# Mutating a minibinder against a HicA family toxin

The target is a HicA family toxin from a type II toxin-antitoxin system in Bacillota.

Target sequence: MSKIKKRFQRILNNPTEAKWDQLKTILEHYGCYIVKGSKGSHWVVYHPEDMENNVTVPVHNNRVKAVYIRKLIQLLENIIDD

The site is a patch of β-strands and adjoining loops, which a 77-residue minibinder meets with its first and third helices.

Starting binder: HKLLSPAKAAIRMLREFAAELARENGDEDIVRLADELIERAVEEGLRKKSSDEAVDFYVLEQVAEGYDAIERYVASR

Structure prediction before any mutation:
């Protein structure tokens, strides 16, 4: 099992401990684009294969609330599945 | 129609965010704020950028900042 897939599995098992830098690495590995407003705390995440369903994520102190982590997980599962 | 799908989706989602917040707060000015932010982002992107991809990226950045602007407005009421 690849390092990235192991990270993803660990996040699935304990999403409240995930850090934004870790999530960014996973998201970018799977081809997501990540855009931040210059002064804000919100990041827009989308994937070229599913551009209709982006996720907007507030990030504070390199942390993301679990509800948004679950949305990111769903985005990745829609892309990686099968 | 020059905006690519990611910018169109981001605009729709910002409008949906604003509409929900407007209902929760009883304040339709939240919707007007979102519309003004989007209109400005598109107009500035088209004026300042030389390719569709650059316009799309600029709009995405401005939409991301739009969430913070709306939250600041709501917090200030």
């Amino acid at each position: 099992m690849s390092k990235i897939k192991k990270r993803f599995q660990r996040i699935l098992n304990n999403p409240t401990e995930a850090k934004w830098d870790q999530l960014k690495t996973i998201l970018e590995h799977y081809g997501c684009y990540i855009v931040k407003g210059s002064k804000g705390s919100h990041w827009v995440v989308y994937h070229p294969e599913d551009m209709e369903n982006n996720v907007t994520v507030p990030v504070h102190n390199n942390r993301v609330k679990a509800v948004y982590i679950r949305k990111l997980i769903q985005l990745l599962e829609n892309i990686i599945d099968d | 129609h020059k905006l690519l799908s990611p910018a169109k989706a981001a605009i729709r989602m910002l409008r949906e965010f604003a509409a929900e917040l407007a209902r929760e707060n009883g304040d339709e000015d939240i919707v007007r704020l979102a519309d003004e932010l989007i209109e400005r982002a598109v107009e500035e992107g088209l004026r300042k950028k030389s390719s569709d991809e650059a316009v799309d990226f600029y709009v995405l950045e401005q939409v991301a900042e739009g969430y913070d602007a709306i939250e600041r407005y709501v917090a200030s009421r």

On the target, the strands supply V35, K36, H42, V44, Y46 and T56, while the loop segments run from G37 to S41 and from M51 to N54. Nothing here is measured: the structures are predictions, and every effect on binding reflects how a model judges the interface. Each design is made from the current lead, the best sequence so far, and compared with it.

## E65D

Binder E65, in helix 3, rests against target G37 and hydrogen bonds to S38 and the K39 backbone. With aspartate here, computed binding goes up sharply, and this design becomes the current lead.

D65 lies along target G37, S38 and K39, keeps the bond to S38, and hydrogen bonds to the backbone of S38, K39 and G40. Nearby, binder A64 gains contact with target H42, while binder E61 eases away from target V35. The charge is unchanged, so the likely benefit is fit: a side chain one carbon shorter puts its oxygens where the loop backbone can use them.

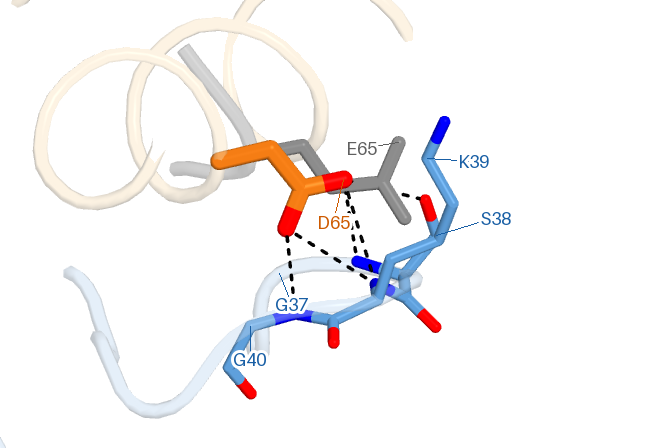
E65D beside target G37 to G40, with the old side chain gray, the new one orange and target residues blue. Only one of the repeated predictions is pictured each time, with dashes for its possible hydrogen bonds; the text goes by what most predictions agree on, which may be fewer bonds.

## A9K

Binder A9, in helix 1, sits against target E52. Lysine is predicted to be very harmful, so alanine stays.

The model cannot place this binder reliably, leaving no new contacts to interpret. A lysine near a glutamate might suggest a salt bridge, but this spot probably has too little room for a long side chain.

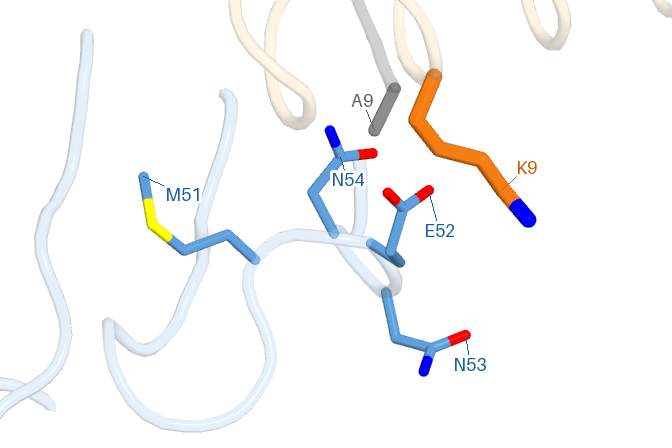
A9K with target M51, E52, N53 and N54.

## L60N

In helix 3, binder L60 makes a hydrophobic contact with V35 on a target strand. Changing it to asparagine is expected to hurt badly, and the mutation is dropped.

No dependable binding arrangement emerges. Asparagine is shorter and polar, so it presumably covers the valine poorly and sheds water without gaining a hydrogen bond in return.

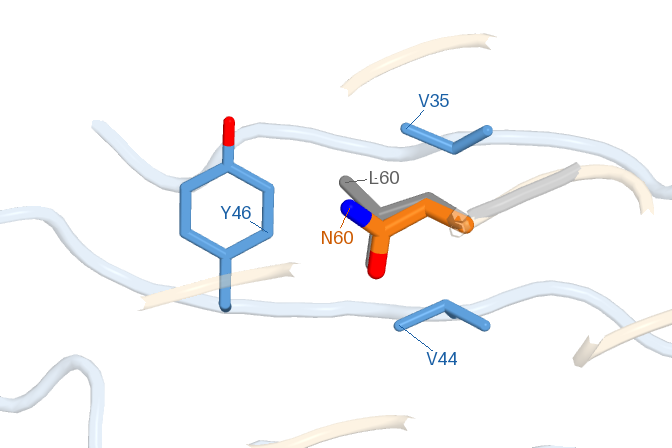
L60N laid onto the current lead's pose, with target V35, V44 and Y46.

## A10T

Binder A10, in helix 1, only grazes target N54. Computed binding goes down with threonine, and the current lead stands.

T10 does form a hydrogen bond to target N54, and binder M13 picks up target N53. These gains don't explain the loss. One possibility is that the β-branched threonine sits less comfortably in a helix than alanine does.

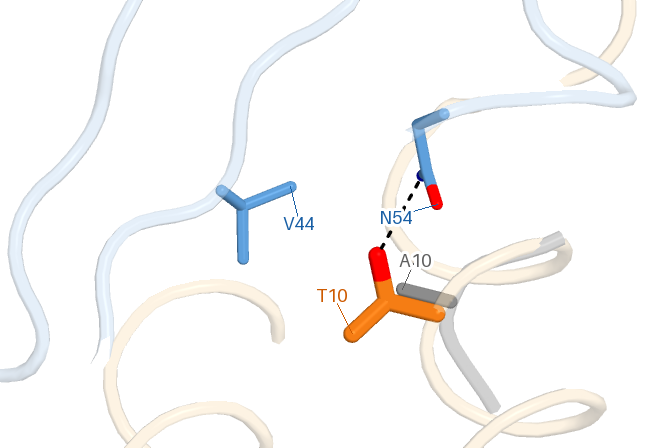
A10T near target V44 and N54.

## L60Y

This design puts tyrosine in place of binder L60, the leucine against target V35. The swap is predicted to be strongly harmful, so L60 remains.

The binder's placement becomes uncertain. Tyrosine has plenty of nonpolar surface, but its large, rigid ring may not fit. Together with L60N, this suggests that both shape and hydrophobicity matter here.

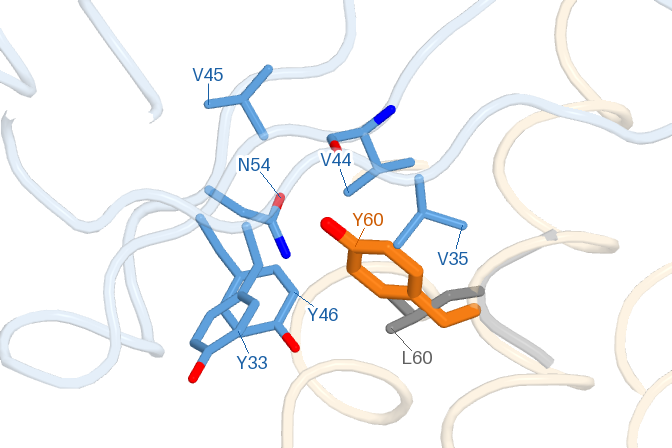
L60Y overlaid on the current lead's pose, among target residues including V35, V44 and Y46.

## A64T

Binder A64, in helix 3, touches target H42. Threonine here is expected to hurt and is not carried forward.

T64 reaches target G37 and W43 as well as H42, and binder M13 gains target N53. Again, extra contacts don't account for the result. The larger side chain may crowd a place where the helix runs close to the target.

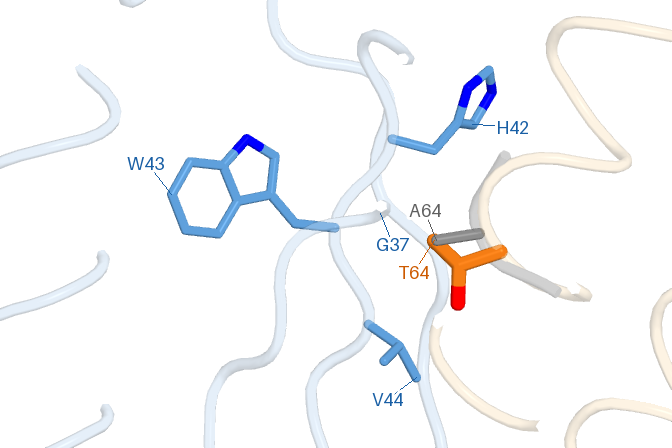
A64T with target G37, H42, W43 and V44.

## D65S

Serine replaces binder D65, which hydrogen bonds along the target loop from S38 to G40. The mutation is predicted to be harmless, but brings no clear gain, so the current lead keeps aspartate.

S65 still bonds to target S38 and the backbone of S38 and K39, and still touches K39, though the G40 bond is gone. Target S38 also gains hydrogen bonds to binder Q62 and the E61 backbone, which may compensate. Since neutral serine matches aspartate and glutamate trails it, a short hydrogen-bonding side chain seems more important than charge.

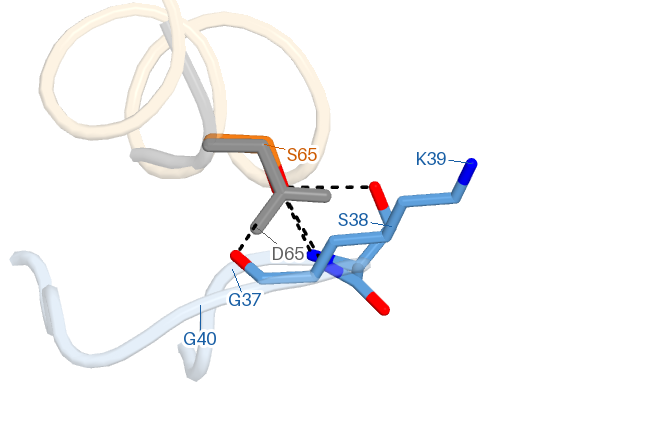
D65S beside the target loop from G37 to G40.

## E61L

Binder E61, in helix 3, has only glancing contact with target V35 through S38. With leucine in its place, computed binding goes down steeply, and glutamate is retained.

The model finds no convincing complex, and the light original contacts don't explain so large an effect. Glutamate may offer a useful negative charge near target K36, or leucine may fit poorly beside the loop backbone.

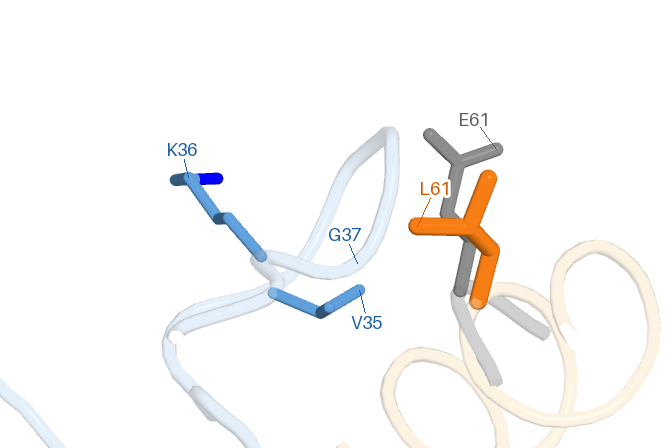
E61L near target V35, K36 and G37.

## Y67N

The ring of binder Y67, in helix 3, lies against target H42 and T56. Asparagine is expected to hurt a great deal, so the current lead is unchanged.

This variant has no trustworthy docked structure. A small amide probably cannot cover the strand surface that the ring spans.

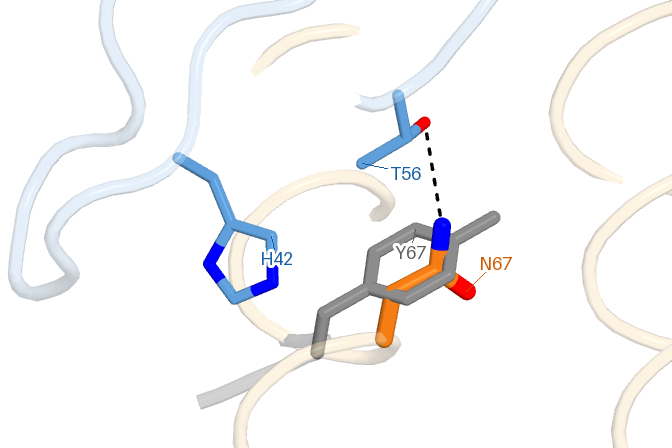
Y67N with target H42 and T56.

## Y67F

Phenylalanine removes just the hydroxyl from binder Y67, whose partners are target H42 and T56. This is predicted to be very harmful too, and tyrosine stays.

F67 touches the same target residues, so the contacts offer no explanation. The hydroxyl may make a polar interaction that isn't evident, or simply suit a partly exposed edge. An aromatic ring alone appears insufficient.

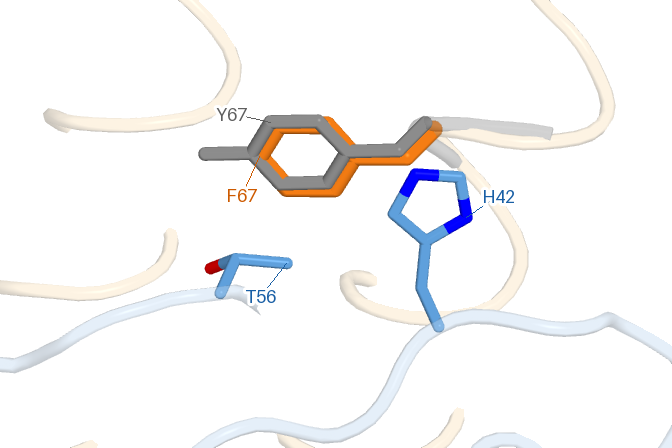
Y67F alongside target H42 and T56.

## D68N

Binder D68, in helix 3, nestles against target G40 and H42, hydrogen bonding to H42 and to both the side chain and backbone of S41. Computed binding goes far down with asparagine, which is not kept.

The resulting complex is too uncertain to read. Asparagine is about the same size, but it loses the charge and trades an acceptor oxygen for a donor group. That points to a need for the carboxylate itself.

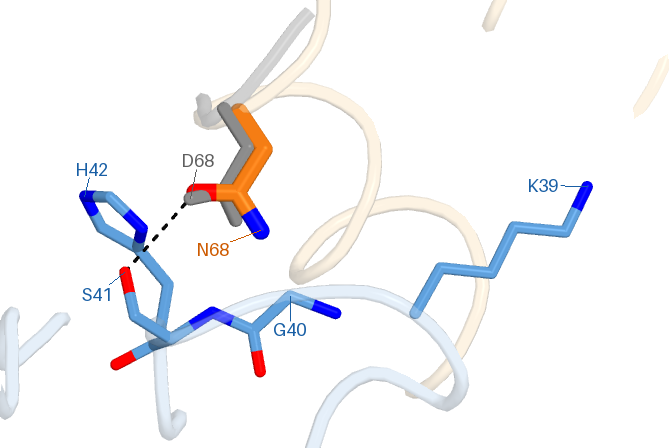
D68N with target K39, G40, S41 and H42.

## M13N

Back in helix 1, binder M13 leans on target N54. Asparagine is expected to help, and the design becomes the current lead, carrying M13N/E65D.

N13 hydrogen bonds to both the backbone and side chain of target N54. An amide can donate and accept hydrogen bonds, which likely suits this polar loop better than methionine's nonpolar contact.

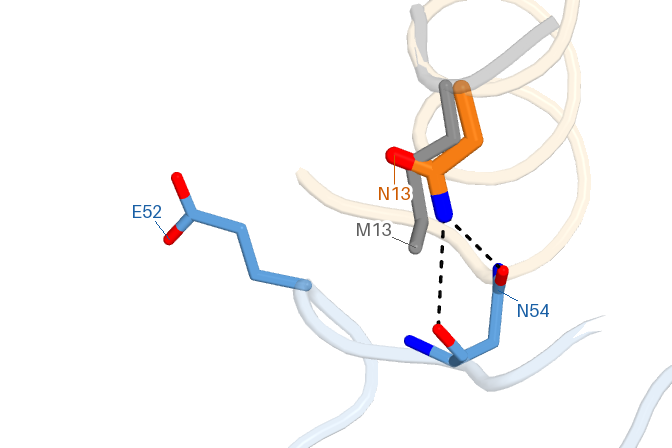
M13N near target E52 and N54.

## D29G

Binder D29 is in helix 2 and has no consistent contact with the target. Glycine leaves computed binding about level, so the current lead keeps D29.

G29 also stays clear of the target, although a hydrogen bond appears between the binder's P6 backbone and target N54. The position is probably tolerant because it lies outside the interface, which says little about how glycine affects folding stability.

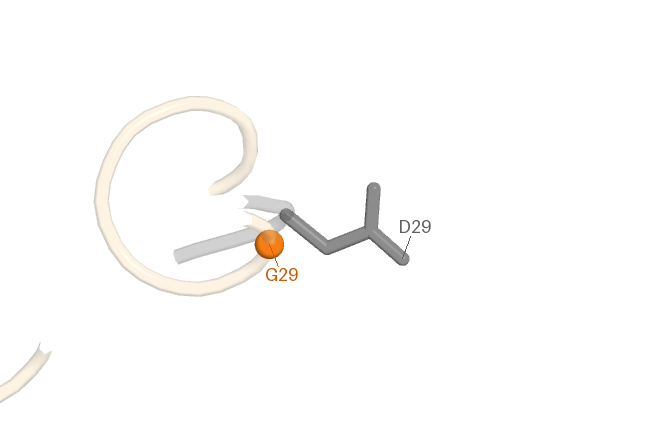
D29G, with no target residue close enough to draw.

## D68Q

Glutamine takes the place of binder D68, the hydrogen-bonding partner of target S41 and H42. It is predicted to be severely harmful and is set aside.

The model cannot settle on a reliable placement. Glutamine lacks the charge, as asparagine does, and its extra length may also carry the polar group past its partners.

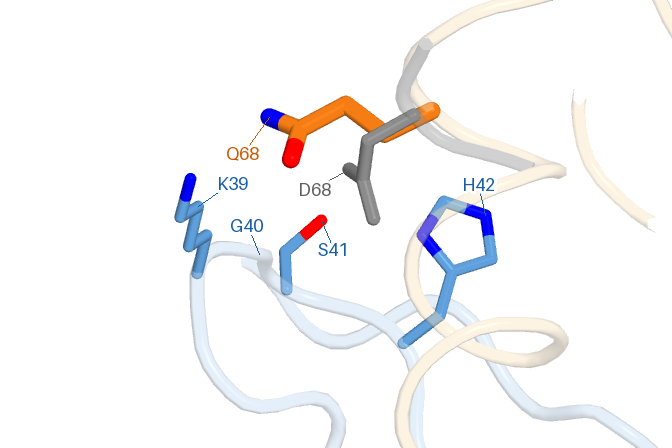
D68Q beside target K39 through H42.

## S5P

Binder S5, at the start of helix 1, only brushes target M51 in the current lead. Proline is predicted to be helpful, making S5P/M13N/E65D the current lead.

P5 sits against target M51, and the binder's P6 backbone gains a hydrogen bond to target N54, while binder L4 loses contact with target E52. The ring offers the methionine a nonpolar surface. Proline is also well tolerated in a helix's first turn, where its rigidity may help position the neighboring backbone.

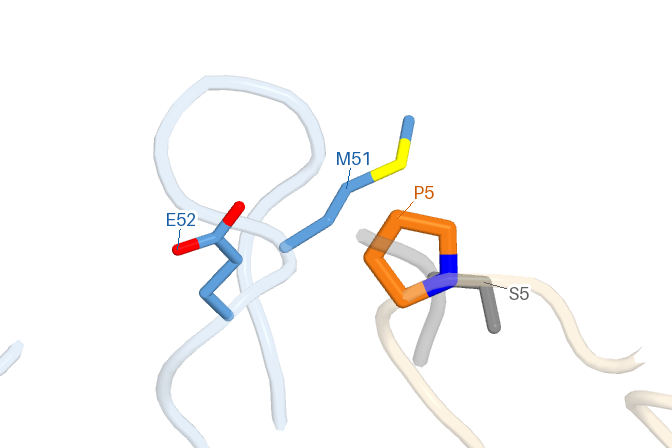
S5P with target M51 and E52.

## D68S

This design puts serine at binder D68, which engages target G40, S41 and H42. Computed binding goes down heavily, and aspartate stays.

S68 keeps a hydrogen bond to target H42 but loses the bonds to S41 and the contact with G40. Binder L60 gains target Y46, evidently without making up the difference. As with both amides, the likely problem is the missing carboxylate, here compounded by shorter reach.

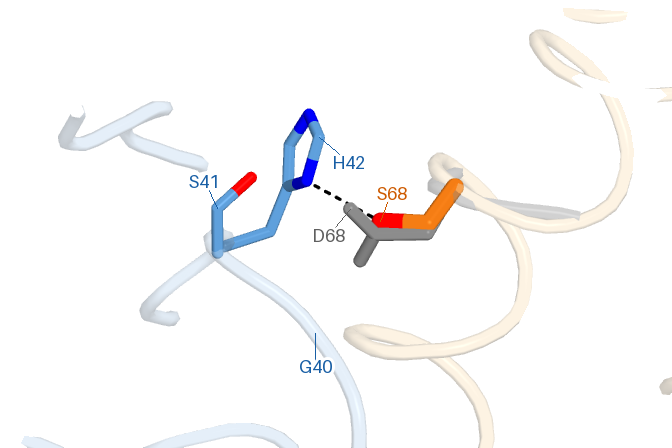
D68S with target G40, S41 and H42.

## S5P/M13N/E65D and what the target wants

The best design overall is S5P/M13N/E65D, with a confidently modelled interface and predicted binding far better than the start.

Final binder: HKLLPPAKAAIRNLREFAAELARENGDEDIVRLADELIERAVEEGLRKKSSDEAVDFYVLEQVADGYDAIERYVASR

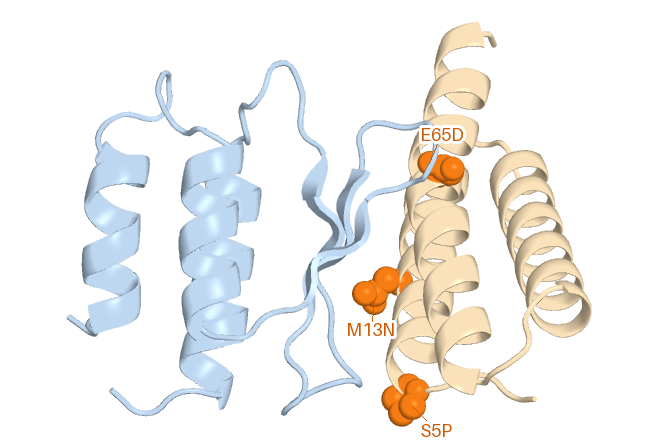
The final complex, with the target pale blue, the binder pale orange and the S5P/M13N/E65D side chains as orange spheres.

Along binder helix 3, the predictions favor short polar side chains facing the target's G37 to S41 loop. Position 65 does well with aspartate or serine and much less well with the longer glutamate. Position 68 is stricter, preferring aspartate against target S41 and H42 over asparagine, glutamine or serine. Over the strands, they favor binder L60 on target V35, which binder F57 also contacts, and binder Y67, hydroxyl included, on target H42 and T56. Binder E61 is preferred to leucine despite its light contact.

Along binder helix 1, the predictions favor proline at 5 against target M51 and asparagine at 13 bonding to target N54. Binder P6 and R12 also engage this loop, though neither they nor F57 are varied here. The predictions argue against lysine at binder position 9 and threonine at 10 or 64: alanine fares better at each, even where the larger residue adds contacts.